# Nanobody Substitutions at the Surface of a Cache Domain-Containing Protein

The target was a Cache domain-containing protein from Actinomycetes.

Target sequence: MSSDANQLADGIAVVDAFFDGVFAPLEAWMPELERDLRAAQRPLTGPALAELTRAGAFGVLDAGERPLYGAGFCGSAAVVGEGNPLAWWQGADRHLLASSTFGPGQAVIDLARLEWFRVPKQTGEPHIAGPFVDYLCSNEITLTSAIPVVVDGEFWGVACADVLVAGIEESLLPSIRGIAGAALVNAHGRVVVSTDPDRETGDRMRGVGADDSEPGDDALLVVRSARYPFALVAPK

Starting nanobody, numbered sequentially along the chain: QVQLVETGGGLVQPGGSLRLSCTASGFIFRLHRMTWYRQAPGKQRELVAVITAPAGKTNYTDSVRGRFTISRDNTKNMVYLQMNSLKPEDTAVYYCNVGNSGSWGQGTQVTVSS

Computed backbone of the complex, before any changes:
Amino acid sequence: MSSDANQLADGIAVVDAFFDGVFAPLEAWMPELERDLRAAQRPLTGPALAELTRAGAFGVLDAGERPLYGAGFCGSAAVVGEGNPLAWWQGADRHLLASSTFGPGQAVIDLARLEWFRVPKQTGEPHIAGPFVDYLCSNEITLTSAIPVVVDGEFWGVACADVLVAGIEESLLPSIRGIAGAALVNAHGRVVVSTDPDRETGDRMRGVGADDSEPGDDALLVVRSARYPFALVAPK
Amino acid sequence: QVQLVETGGGLVQPGGSLRLSCTASGFIFRLHRMTWYRQAPGKQRELVAVITAPAGKTNYTDSVRGRFTISRDNTKNMVYLQMNSLKPEDTAVYYCNVGNSGSWGQGTQVTVSS
Repeated sequence: MSSDANQLADGIAVVDAFFDGVFAPLEAWMPELERDLRAAQRPLTGPALAELTRAGAFGVLDAGERPLYGAGFCGSAAVVGEGNPLAWWQGADRHLLASSTFGPGQAVIDLARLEWFRVPKQTGEPHIAGPFVDYLCSNEITLTSAIPVVVDGEFWGVACADVLVAGIEESLLPSIRGIAGAALVNAHGRVVVSTDPDRETGDRMRGVGADDSEPGDDALLVVRSARYPFALVAPK
Repeated sequence: QVQLVETGGGLVQPGGSLRLSCTASGFIFRLHRMTWYRQAPGKQRELVAVITAPAGKTNYTDSVRGRFTISRDNTKNMVYLQMNSLKPEDTAVYYCNVGNSGSWGQGTQVTVSS
């Protein structure tokens, strides 16, 4: 006779294991990535960066128990001089992302506005951004996990991996399907997965995100991950 | 499963030193921040020190700043607390932890008395 709180805690353990599976192949790639970037003559062009990193990024996509939707590296101005800073491949066909994927203007990407780049640069820590429901020309809702690449105290970019919300849902739903109105939310209170058919990915639940300044709702049970920026919430 | 095992505690005179160790398993150690907490008898558990990952930035509660040093060894999955200039008020059970809060180890007793 587990309480709803115990079931939500079991669900959080599933979420933690899920993102451990996302970060593990990225982490395993980091020594090779740093060594190859260090040996290269910087600044690289976009095509040269893609050529340098492709085998490692494909190794990340091939690794682990979790099918990743995308993986790669996004270089800072310290690494990439001209062209596409995205050495990042997505989808079943593993297409290289265009520089226009995340921002306005096709010739220049504004990395400072992208959460998965900006936050790891500022904090020096891994970050999970999303769910991304507002990107143009995308039918897939993803979360992006990023590890900052810092060499000799200098920020060189981020190693990234994408997962589909559908993959998180498949892993998590068995743990929470018996709890009406349960939802997984990110640090901003944005819904990732919910048992409520009227609640969609990207919807905001006020006062439940760790970074949300709004008052909490005492009608909600909230169980937070200690390791990743997520919580499971449900009506009491 | 996350497991945390603290060692290195003991009895020491005021002004002495101890080095605590924490062995961590069950998670990707080098990507998670680690913390030391302590709990004196009859008191709530309190934060002592934190070390981030992968950048390794450190921070300390005011009462230990300058006397205690947190460090980590990512190849051995270990976090350390070097405690110098120990005072009787440092007497507590010391715990390491992963993330902002979460799984607790068994703790290690530090006793500072003359």

All structures and binding effects described here were computed, not measured.

## The CDR1 and CDR3 contacts

The first variant carried H32E, replacing a CDR1 histidine that rested against target R227. The binder ended up with worse predicted binding and could not be placed reliably. Although glutamate might have paired with arginine, the result suggested that this site preferred a ring.

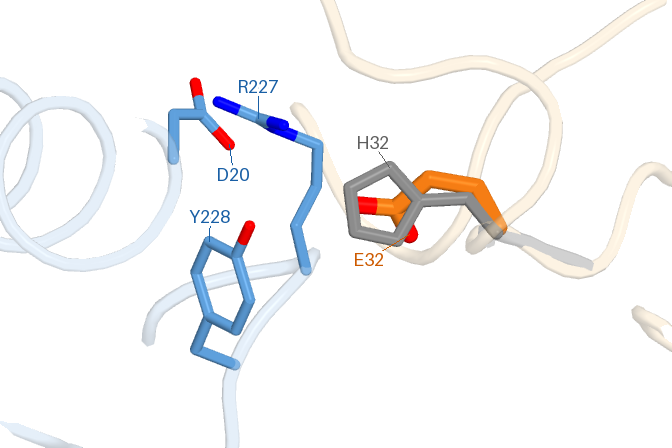
H32E overlaid on the earlier pose, with the old side chain in gray, the new one in orange and target D20, R227 and Y228 in blue. In every panel, a dashed line is a polar contact in that particular model; a bond that most other predictions lack is treated as absent in the text.

The binder was next changed by G99R, at a CDR3 glycine that grazed target A226. Predicted binding was impaired. No dependable pose emerged, but the loop may have lacked room for a side chain or needed the backbone freedom of glycine.

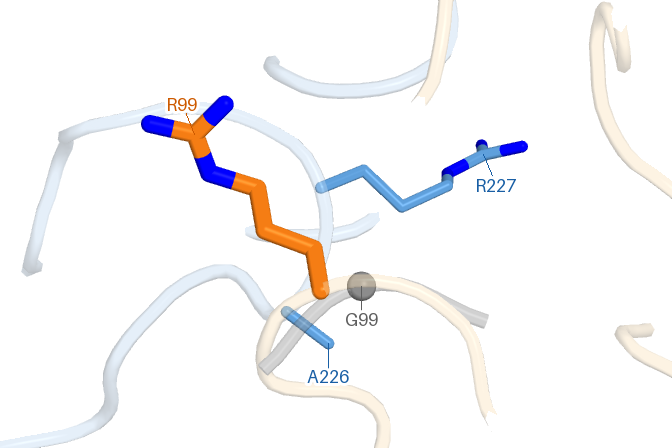
G99R beside target A226 and R227.

L31D replaced a CDR1 leucine nestled among target F23, E27, P126 and I147. Modelling indicated weaker binding and left the binder's position uncertain. Burying a carboxylate in this largely nonpolar patch, next to an acidic residue, was probably costly.

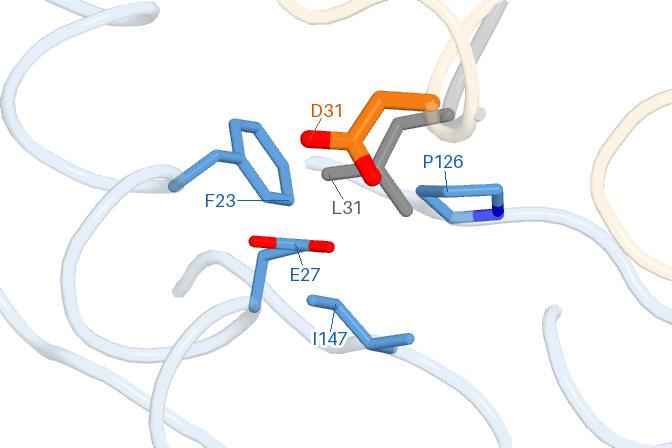
L31D overlaid on the earlier pose, with target F23, E27, P126 and I147.

R30K and G99A together altered the CDR1 arginine salt-bridged to target E27 and the glycine near target A226. Once both were in the sequence, predicted affinity was lower, and the starting design remained the incumbent. The complex was poorly defined. Lysine might have bridged less well than arginine, or position 99 might again have resisted a side chain.

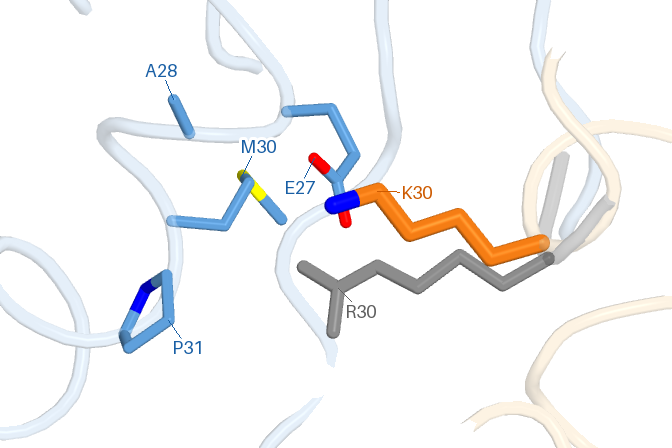
R30K overlaid on the earlier pose, with target E27, A28, M30 and P31.

H32F exchanged the histidine lying against target R227 for phenylalanine. For predicted binding, this was beneficial, and the variant became the incumbent. F32 kept the R227 contact and also reached target Y228. A larger, nonpolar ring plausibly covered the arginine and tyrosine more fully, which glutamate could not have done.

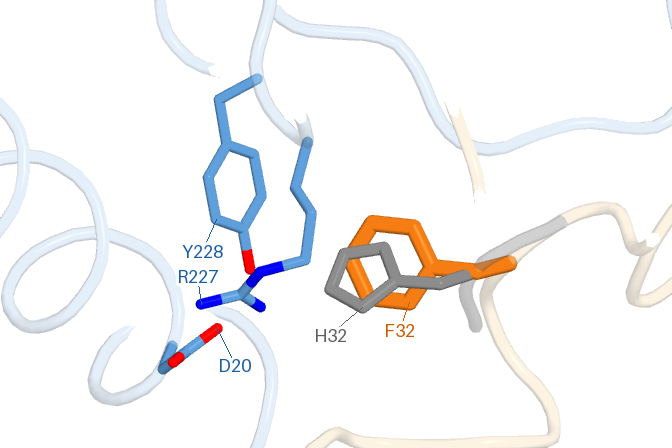
H32F beside target D20, R227 and Y228.

I28K and F32Y changed two CDR1 residues, an isoleucine lying on helical target residues F23, A24 and E27, and the phenylalanine against target R227 and Y228. The binder ended up binding far worse in the prediction, with no credible placement. A charge on the nonpolar helix face or a poorly accommodated hydroxyl could each have been responsible.

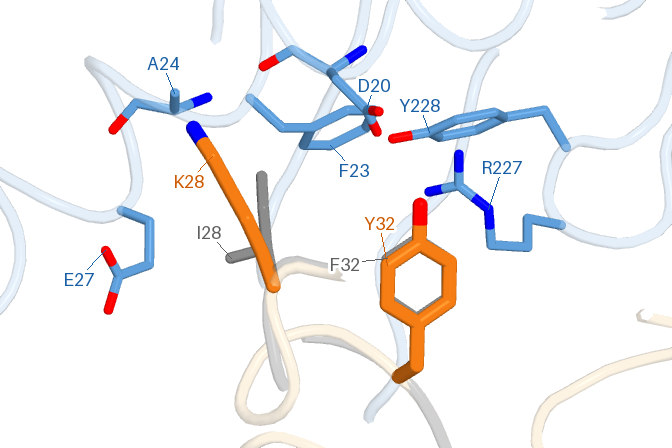
I28K and F32Y overlaid on the earlier pose, with target D20, F23, A24, E27, R227 and Y228.

The incumbent was then changed by L31Y, at the leucine among target F23, E27, P126 and I147, and by N100I, at a CDR3 asparagine whose backbone hydrogen-bonded to that of target A226. A large predicted impairment followed, and the new contacts could not be assigned. Tyrosine may have been too bulky or polar for the leucine site, although N100I could also have contributed.

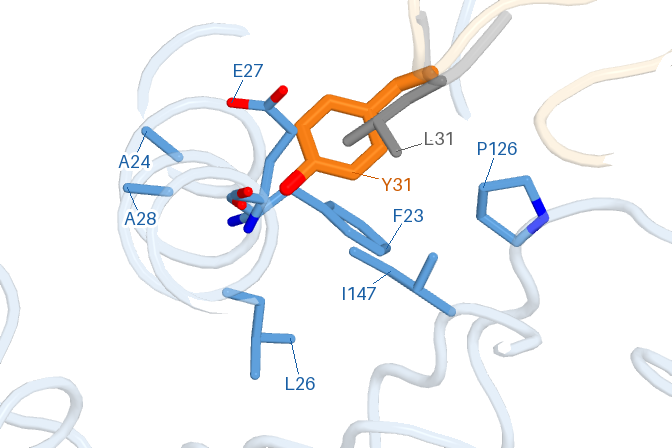
L31Y overlaid on the earlier pose, with target F23, A24, L26, E27, A28, P126 and I147.

L31D recurred, now alongside F32, removing the same leucine from target F23, E27, P126 and I147. The model returned severely impaired binding and no trustworthy pose. Every result at position 31 was consistent with a need for a nonpolar side chain of moderate size.

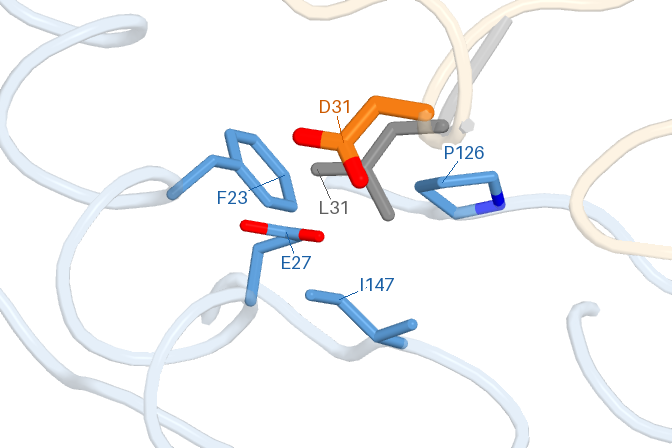
L31D superimposed on the earlier pose, beside target F23, E27, P126 and I147.

N100T replaced the asparagine that shared a backbone hydrogen bond with target A226. With threonine in place, predicted affinity was essentially unchanged, and the incumbent kept N100. T100 only brushed A226, suggesting that the hydrogen bond contributed little.

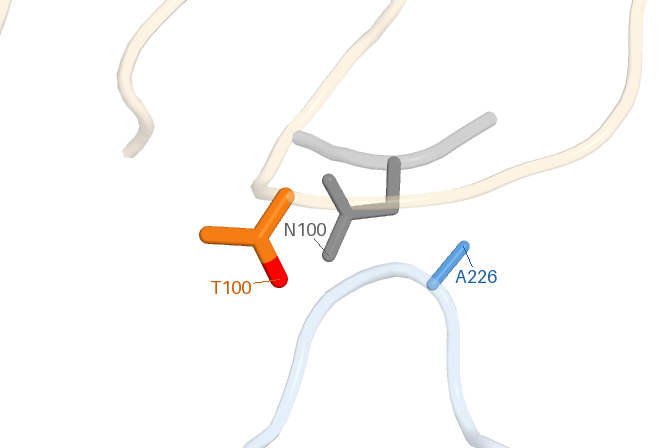
N100T beside target A226.

## CDR2 and the target loop around G124

A55V enlarged a CDR2 alanine that lay against target G124 and shared a backbone hydrogen bond with it. The substitution was computed to be beneficial and was carried forward with F32. V55 preserved both interactions and added contact with target V150, so its extra methyl groups probably buried more nonpolar surface without disturbing the backbone.

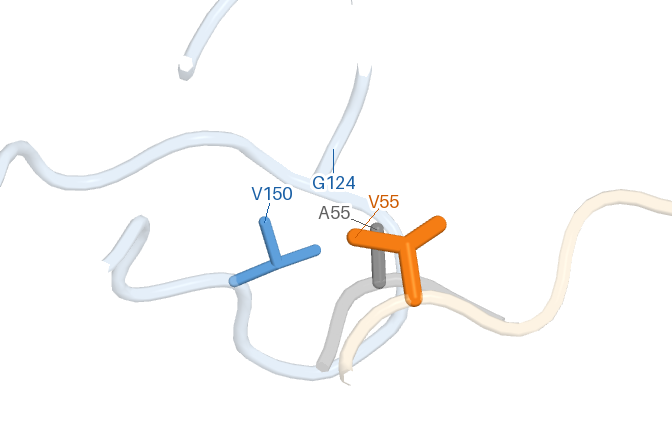
A55V beside target G124 and V150.

T52R and A53T altered adjacent CDR2 residues, a threonine pressed against target E125 and an alanine in slight contact with target G124, E125 and P126. The binder ended up with far worse predicted binding and an unresolved orientation. Arginine might have complemented E125, but added bulk at either position may have crowded the facing loops.

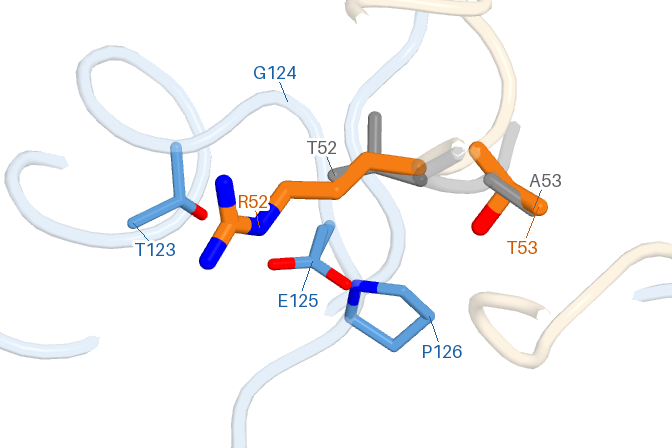
T52R and A53T overlaid on the earlier pose, with target T123, G124, E125 and P126.

## The helix face and the V150 contact

The incumbent was changed by I28T, at the isoleucine on target F23, A24 and E27, and by V55F, at the valine against target G124 and V150. What followed was a large loss of predicted binding, without a reliable structure. Threonine may have given up nonpolar contact with the helix, or phenylalanine may have overfilled a space suited to valine. The two effects could not be separated.

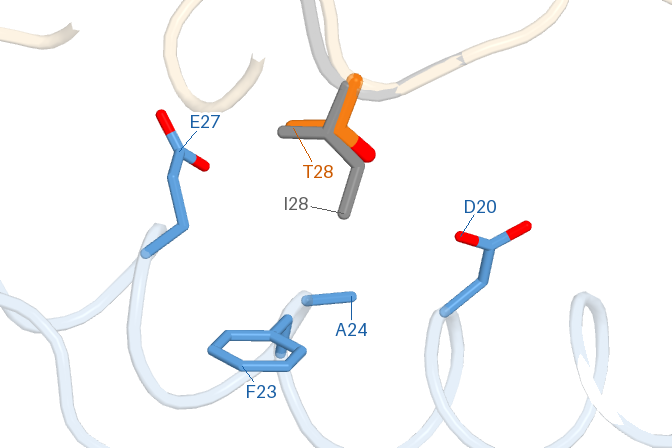
I28T overlaid on the earlier pose, with target D20, F23, A24 and E27.

I28Y and R30H replaced the same helix-facing isoleucine and the arginine paired with target E27. Modelling indicated much weaker binding and gave no firm arrangement of the chains. Histidine, shorter and mostly neutral, was unlikely to sustain the salt bridge, and tyrosine may have fitted poorly against the helix.

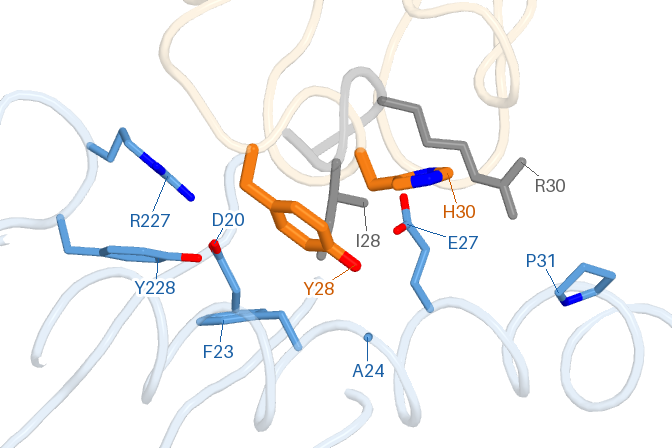
I28Y and R30H beside target D20, F23, A24, E27, P31, R227 and Y228.

## CDR2 along target residues Q122 to P126

P54V and K57R changed a CDR2 proline seated on target P126 and P148 and a lysine hydrogen-bonded to the backbone of target Q122. Once both were present, predicted affinity was higher, and this variant became the incumbent. V54 retained both proline contacts, while R57 bonded to the backbones of target Q122 and T123. Binder A53 gained packing and a backbone hydrogen bond with target E125, whereas binder V55 lost its backbone bond to target G124. These shifts suggested that CDR2 had resettled, perhaps because it was freed from proline's constraint.

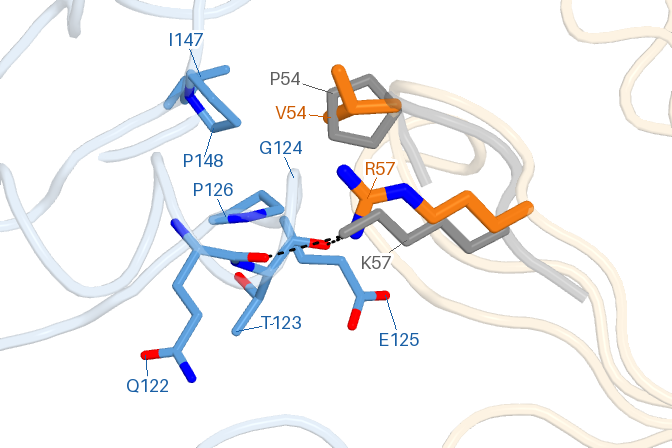
P54V and K57R beside target Q122, T123, G124, E125, P126, I147 and P148.

R57K restored lysine in place of the arginine bonded to the backbones of target Q122 and T123. For predicted binding, the reversion was roughly neutral, and the incumbent kept R57. K57 made only glancing contact with those residues. Because this variant retained V54, it implied that P54V had supplied most of the preceding gain.

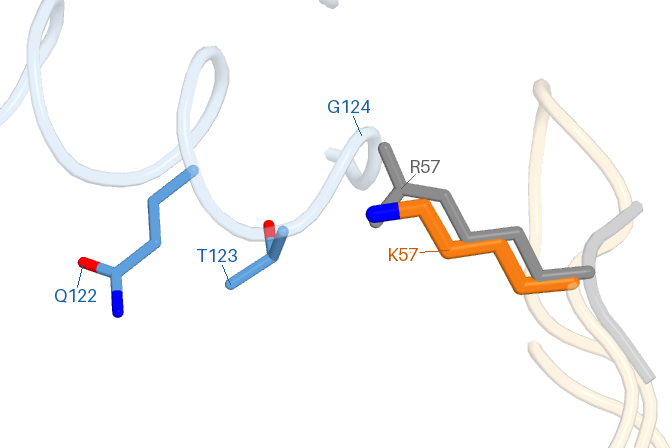
R57K beside target Q122, T123 and G124.

## The interface as a whole

The best design combined H32F, P54V, A55V and K57R. It had a confidently modelled interface and was predicted to bind far better than the starting nanobody.

Final sequence: QVQLVETGGGLVQPGGSLRLSCTASGFIFRLFRMTWYRQAPGKQRELVAVITAVVGRTNYTDSVRGRFTISRDNTKNMVYLQMNSLKPEDTAVYYCNVGNSGSWGQGTQVTVSS

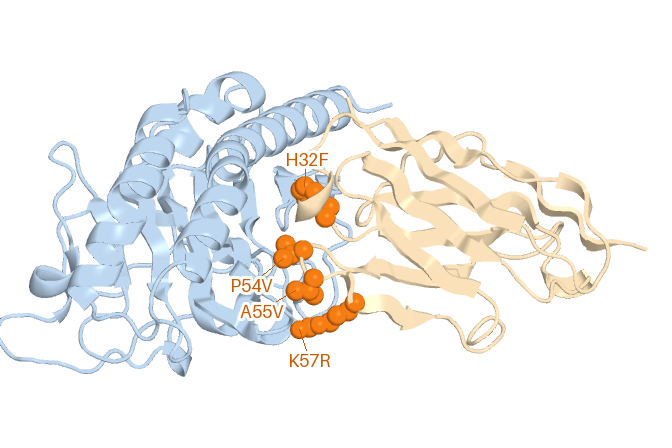
The final complex, with the target in pale blue, the binder in pale orange and side chains that differ from the start as orange spheres.

The predictions favored closely fitted nonpolar side chains in CDR1 and CDR2. In CDR1, these were I28 on the target helix, L31 among target F23, P126 and I147, and an aromatic F32 against target R227 and Y228. In CDR2, they were valines at positions 54 and 55, covering target P126, P148 and V150. Binder R30 and R33 added salt bridges to target E27 and E125, respectively. Support for I28 and R30 came only from paired substitutions, and R33 was never varied.

The predictions also favored keeping binder positions 52, 53 and 99 small, although only G99R was tested alone. Positions 57 and 100 tolerated conservative changes despite losing hydrogen bonds. Acidic residues at positions 31 and 32 were disfavored, as was arginine at 99. Less certainly, the paired variants argued against replacing R30, making position 28 polar, or placing large aromatic rings at positions 28, 31 and 55.